User: The target is a DJ-1/PfpI family protein from Pseudomonadota. The site is mostly loops, with prolines set among acidic and basic side chains. How can a nanobody cover those nonpolar rings while satisfying the charges beside them?

Target sequence: MSPPRPHQVVAIAYDRLCTFEFGCVTELFALERPELGVDWYRFAVCAIEPGPLRAAGGITVSAPHKLAMLDRADTIIIPGWRDPDELPPAALLKKLRAAYARGARLCSIC

Starting nanobody: DVQLQESGGGLVQAGGSLRLSCAASGSISSFDLMGWWRQAPGKEREFVARIDSFGDTFLADSVKGRFTISIDSAENTLALQMNRLKPEDTAVYYCFARGLLEYWGQGTQVTVSS

Expert: All structures and binding changes here are computed, and only experiments could confirm them. Numbering is sequential along each chain, not by an antibody scheme.

User: What does Asp56Trp/Gly99Val/Leu100Glu do? Binder Asp56 pairs with target Arg54 near Asp15, Gly99 grazes target Ala90 and Ala91, and Leu100 rests against target Ala90 and Lys94.

Expert: Computed binding goes up, making this the best design so far. Trp56 lies against target Arg16, Val99 still only grazes the alanines, and Glu100 forms a salt bridge with target Lys94. Binder Thr57 and Glu102 gain hydrogen bonds to target Arg54 and His65, respectively. The new charge pair may help, but no mutation is isolated.

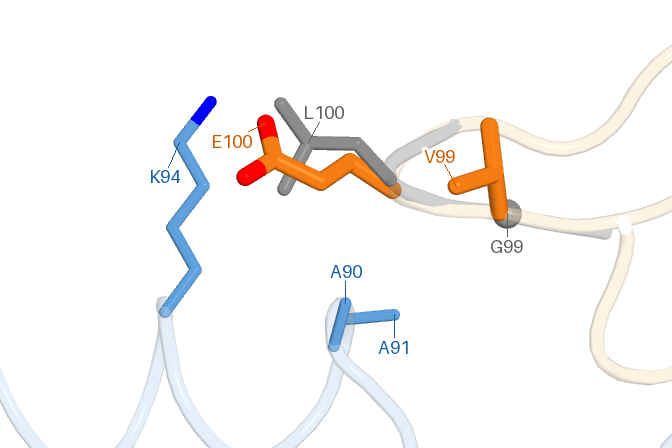
Leu100Glu and Gly99Val, with old side chains gray, new ones orange, and target Ala90, Ala91 and Lys94 blue. These views use one predicted model apiece and draw its polar contacts as dashes; the text counts only contacts that most of the models share.

User: What about Trp56Asp/Glu100Lys/Glu102Thr, replacing the partners of target Arg16, Lys94 and His65?

Expert: Predicted binding is much weaker, with no reliable bound structure. Lys100 might repel target Lys94, though the other mutations could contribute.

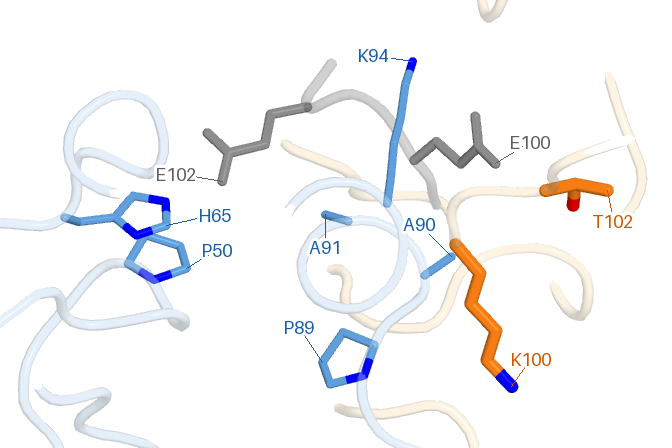
Glu100Lys and Glu102Thr overlaid on the earlier pose, near target His65 and Lys94.

User: And Val99Gly alone, where the valine skims target Ala90 and Ala91?

Expert: Predicted binding is stronger, and this variant is carried forward. Gly99 makes a backbone-to-backbone hydrogen bond with target Ala91, and binder Arg98 settles against target Glu49 and Ala91, although the Glu100 salt bridge is lost. Removing the side chain probably lets the backbones approach.

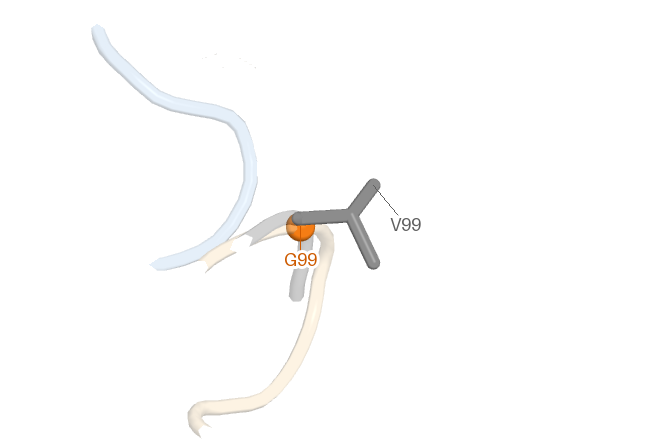
Val99Gly, with no target residue near enough to draw.

User: How does Asp32Tyr/Gly99Leu/Glu102Thr fare? Asp32 touches target Pro89, while the others hydrogen-bond to target Ala91 and His65.

Expert: Computed binding goes down sharply, and the nanobody cannot be placed reliably. Larger side chains at 32 and 99 may crowd the target, but the effects cannot be separated.

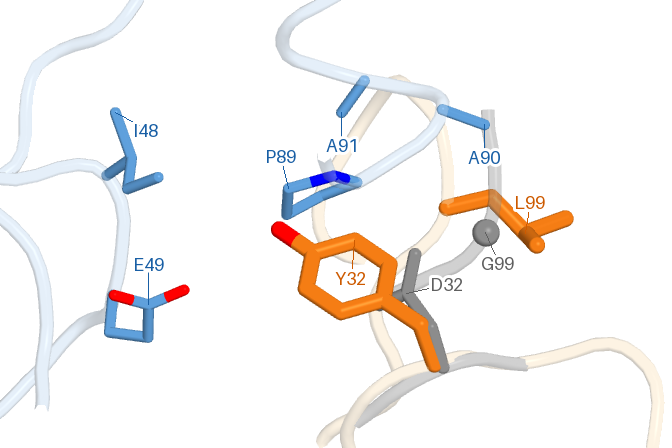
Asp32Tyr and Gly99Leu superimposed on the earlier pose, beside target Pro89, Ala90 and Ala91.

User: What about Arg98Asn? This CDR3 arginine pairs with target Glu49, hydrogen-bonds to the target's Ile48 backbone and touches its Pro89 and Ala91, though target Arg82 is nearby.

Expert: Predicted binding is far weaker, and no dependable complex emerges. Asparagine is short and neutral, so it probably cannot replace that network.

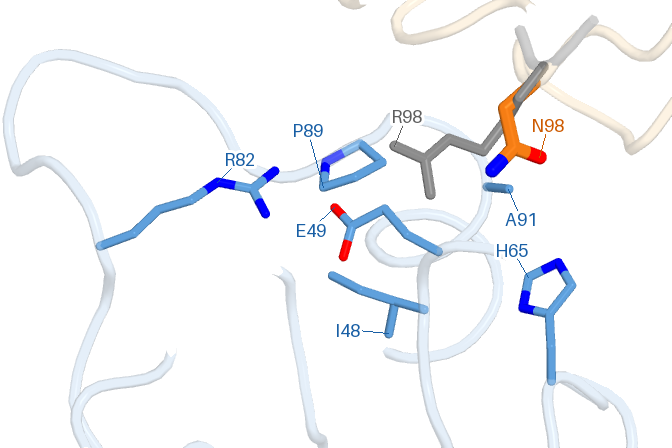
Arg98Asn among target Ile48, Glu49, Arg82 and Pro89.

User: And Phe58Ile/Arg98Lys/Glu102Gln? Phe58 lies against target Pro52 and Arg54, Arg98 holds target Ile48 and Glu49, and Glu102 meets target His65.

Expert: Computed binding goes down steeply, leaving the arrangement uncertain. Keeping a positive charge at 98 is insufficient in this combination. Lysine lacks arginine's broad hydrogen-bonding group, though losing the Phe58 ring may also matter.

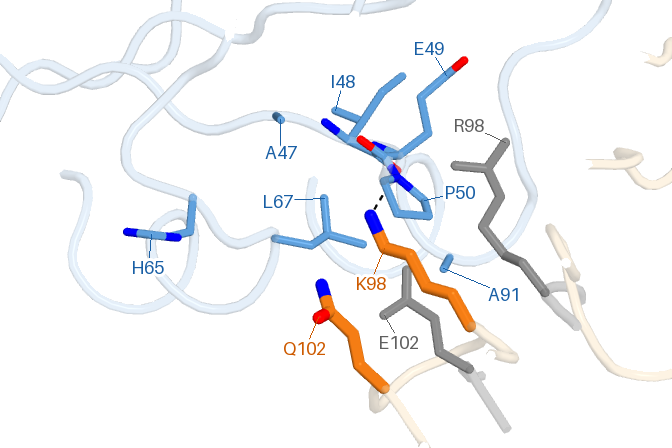
Arg98Lys and Glu102Gln with target Ile48, Glu49 and His65.

User: What does Arg98Ile do at that same contact with target Ile48 and Glu49?

Expert: It makes predicted binding much weaker, with no trustworthy placement. Isoleucine's side chain offers neither charge nor hydrogen bonds, suggesting that nonpolar contact alone is inadequate here.

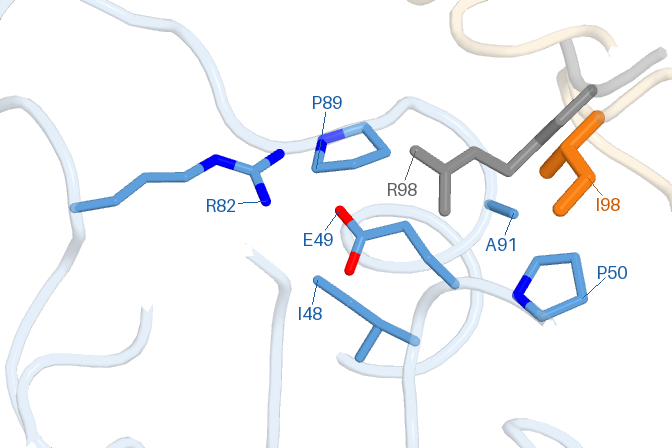
Arg98Ile beside target Ile48, Glu49 and Pro50.

User: What about Asp52Glu/Phe96Glu/Arg98Tyr? Asp52 pairs with target Arg16, Phe96 covers target Pro50, and Arg98 pairs with target Glu49.

Expert: Computed binding goes far down, and no contacts can be assigned. Plausibly, Glu96 puts a charge against a nonpolar ring just as target Glu49 loses its positive partner.

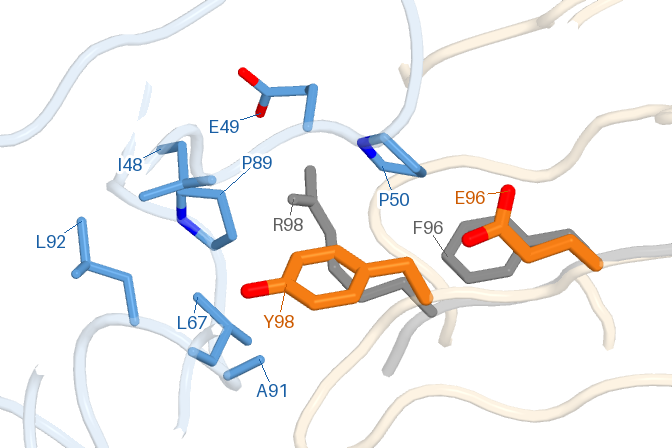
Arg98Tyr and Phe96Glu laid over the earlier pose, near target Glu49 and Pro50.

User: And Arg50Tyr/Phe58Leu/Phe96Leu? Binder Arg50 forms a salt bridge with target Asp15 and hydrogen-bonds to the backbone of target Pro50 and Pro52, whose rings the phenylalanines cover.

Expert: Predicted binding is far weaker, without a settled pose. The variant probably disturbs both polar and nonpolar contacts around one target loop.

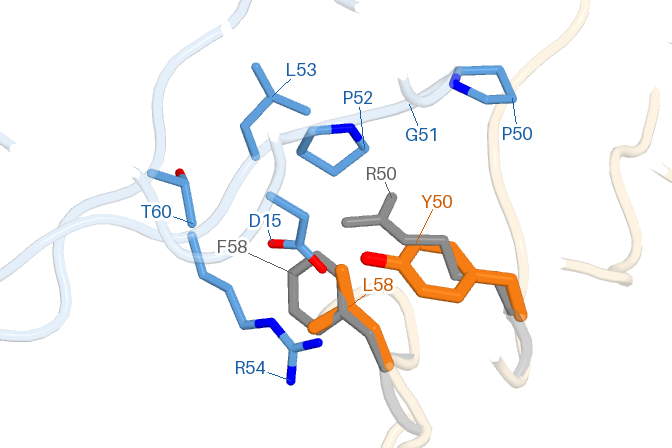
Arg50Tyr and Phe58Leu overlaid on the earlier pose, with target Asp15, Pro52 and Arg54.

User: What happens with Phe54Tyr/Trp56Asp in CDR2? In the best design so far, Phe54 touches target Glu86, and Trp56 no longer has a consistent partner.

Expert: Computed binding goes up, and both mutations are kept. Tyr54 retains the Glu86 contact and adds a hydrogen bond to the target's Leu87 backbone. Asp56 forms salt bridges with target Arg16 and Arg54, which may outweigh repulsion from target Asp15. Elsewhere, binder Leu33 gains contact with target Pro50, while Arg98 loses some packing and Glu102 its hydrogen bond.

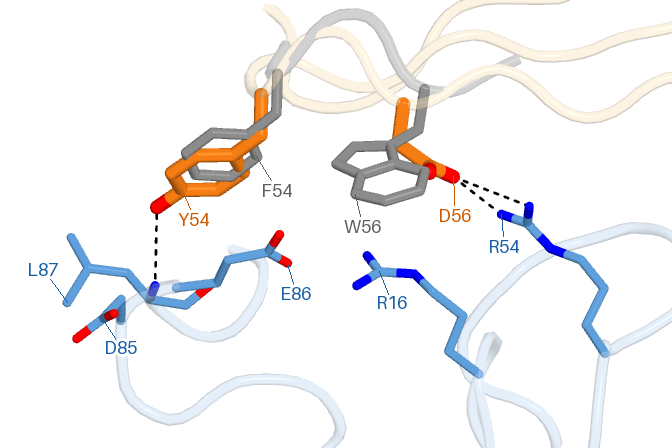
Phe54Tyr and Trp56Asp with target Arg16, Arg54, Glu86 and Leu87.

User: How does Arg98Ile fare on this background, where the arginine contacts target Ile48, Glu49 and Pro89?

Expert: Predicted binding is again much weaker, with no reliable complex. The new CDR2 contacts apparently cannot compensate.

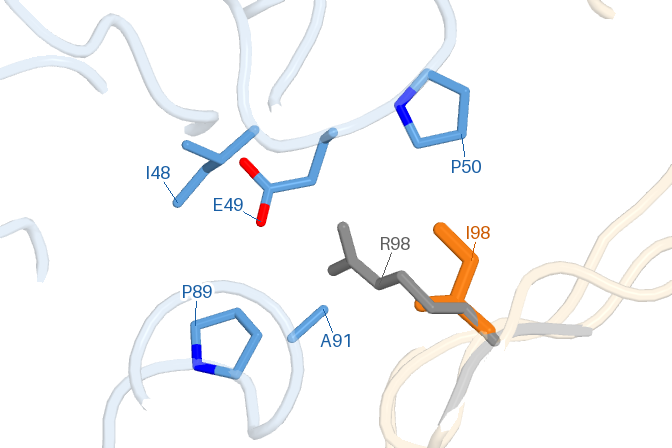
Arg98Ile superimposed on the earlier pose, near target Ile48, Glu49 and Pro89.

User: And Arg98Ile/Glu100Leu? Besides that arginine, it replaces a glutamate that only brushes target Ala90, Ala91 and Lys94.

Expert: Computed binding goes down greatly. Ile98 touches target Pro50, and Leu100 rests on target Ala90 and Lys94. These contacts seem a poor exchange for arginine's salt bridge and hydrogen bond.

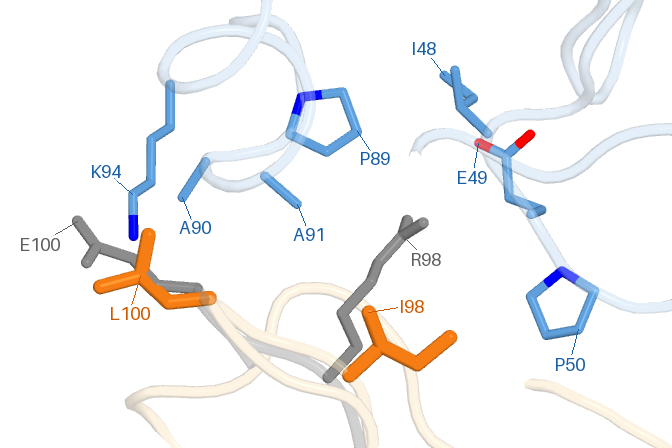
Arg98Ile and Glu100Leu with target Glu49, Pro50, Ala90 and Lys94.

User: What about Asp56Met/Phe58Tyr/Arg98Tyr? Asp56 pairs with target Arg16 and Arg54, Phe58 touches target Pro52 and Arg54, and Arg98 holds target Ile48 and Glu49.

Expert: Predicted binding is weaker. Met56 lies against target Arg16, Tyr58 keeps the ring's contacts, and Tyr98 preserves the hydrogen bond to target Ile48 while touching target Glu49 and Pro50. Binder Glu100 regains its salt bridge, but Trp37, Arg50 and Thr57 lose contacts. The missing salt bridges at 56 and 98 are a likely cost.

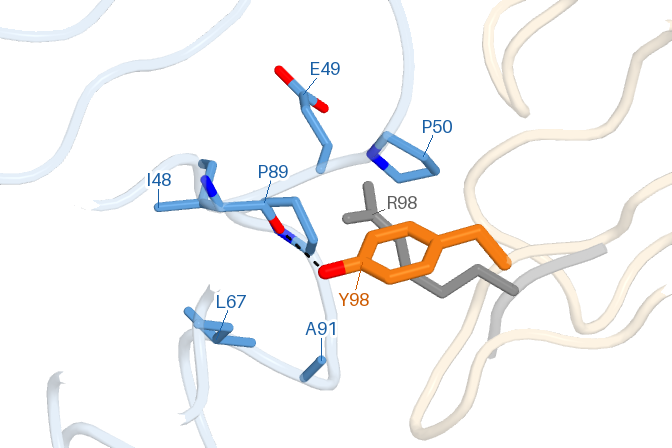
Arg98Tyr beside target Ile48, Glu49 and Pro50.

User: And Asp32Tyr/Asp56Ala? Asp32, in CDR1, touches target Pro89 and hydrogen-bonds to the target's Ala90 backbone, while Asp56 bridges the two target arginines.

Expert: Computed binding goes down sharply, with no credible placement. Tyrosine may be too bulky at 32, and alanine cannot form salt bridges; either could be responsible.

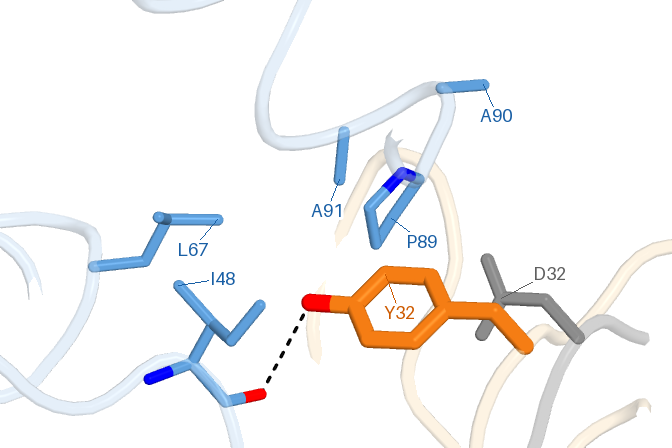
Asp32Tyr near target Pro89, Ala90 and Ala91.

User: What does Arg50Tyr/Phe96Ile do? Binder Arg50 links target Asp15 to the proline loop's backbone, and Phe96 covers target Pro50.

Expert: Predicted binding is much weaker, and the pose is unresolved. Keeping Phe58 is not enough, perhaps because tyrosine cannot reproduce arginine's bonds, though Ile96 may also fit poorly.

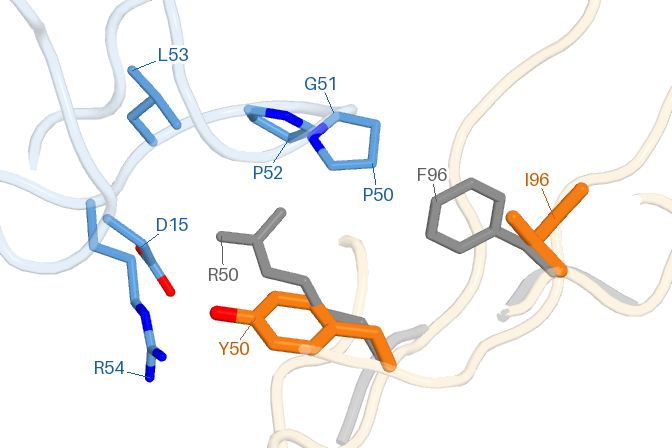
Arg50Tyr and Phe96Ile laid over the earlier pose, with target Asp15, Pro50 and Pro52.

User: And Tyr54Phe alone, where the tyrosine touches target Glu86 and bonds to the target's Leu87 backbone?

Expert: Computed binding goes down. Phe54 still touches Glu86, but the hydrogen bond disappears, as do the links from binder Asp32 to target Ala90 and from Asp56 to target Arg16. This isolates the hydroxyl as useful, possibly because it also steadies other contacts.

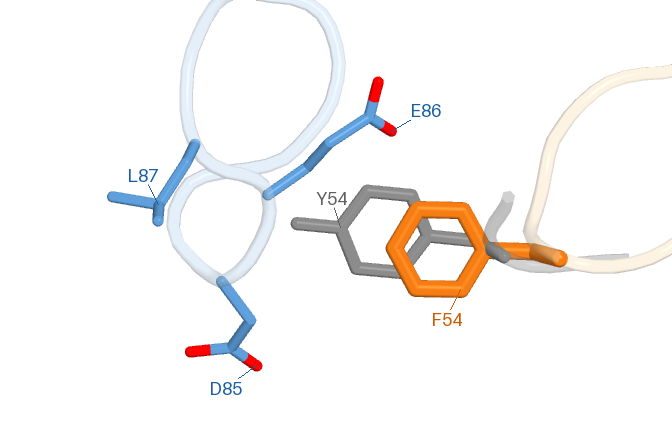
Tyr54Phe with target Asp85, Glu86 and Leu87.

User: What about Arg50His/Phe58Val, replacing the arginine paired with target Asp15 and the ring against target Pro52 and Arg54?

Expert: Predicted binding is far weaker, with no dependable structure. Histidine is shorter than arginine and mostly neutral, and valine covers less surface than phenylalanine, so both may fall short of their partners.

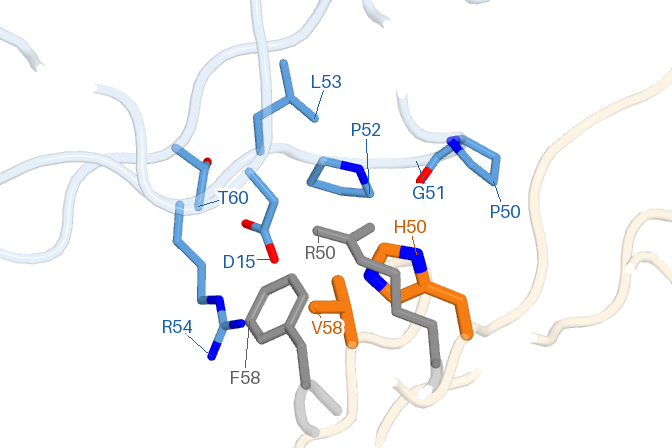
Arg50His and Phe58Val among target Asp15, Pro52 and Arg54.

User: Which design is best overall?

Expert: The one produced by Phe54Tyr/Trp56Asp, whose predicted binding is much stronger than the starting design's, with a confidently modelled interface. Positions 56 and 99 are back to their original residues, so the net change is Phe54Tyr/Leu100Glu.

Its sequence: DVQLQESGGGLVQAGGSLRLSCAASGSISSFDLMGWWRQAPGKEREFVARIDSYGDTFLADSVKGRFTISIDSAENTLALQMNRLKPEDTAVYYCFARGELEYWGQGTQVTVSS

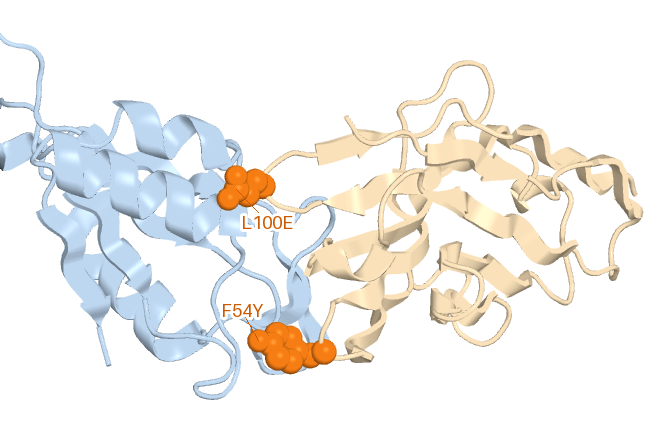
The whole complex, with the target pale blue, the binder pale orange, and the Phe54Tyr and Leu100Glu side chains as orange spheres.

User: So what does this target want from a binder?

Expert: The predictions favor aromatic cover for its prolines, surrounded by matched charges and hydrogen bonds to its backbone. The clearest evidence supports binder Arg98 for target Glu49 and Ile48, Tyr54 for target Leu87, and glycine over valine at 99.

Combined mutations suggest keeping Arg50 for target Asp15, Asp52 and Asp56 for the target arginines, and a small Asp32 beside target Pro89. In the model, binder Trp37 and Phe96 cover target Pro50, while Phe47 and Phe58 cover target Pro52. Position 56 also accommodates tryptophan, and Glu100's own contribution is unresolved.

The predictions disfavor bulk at 32 and 99, variants that strip the rings from 58 or 96, and above all those that replace the arginine at 50 or 98.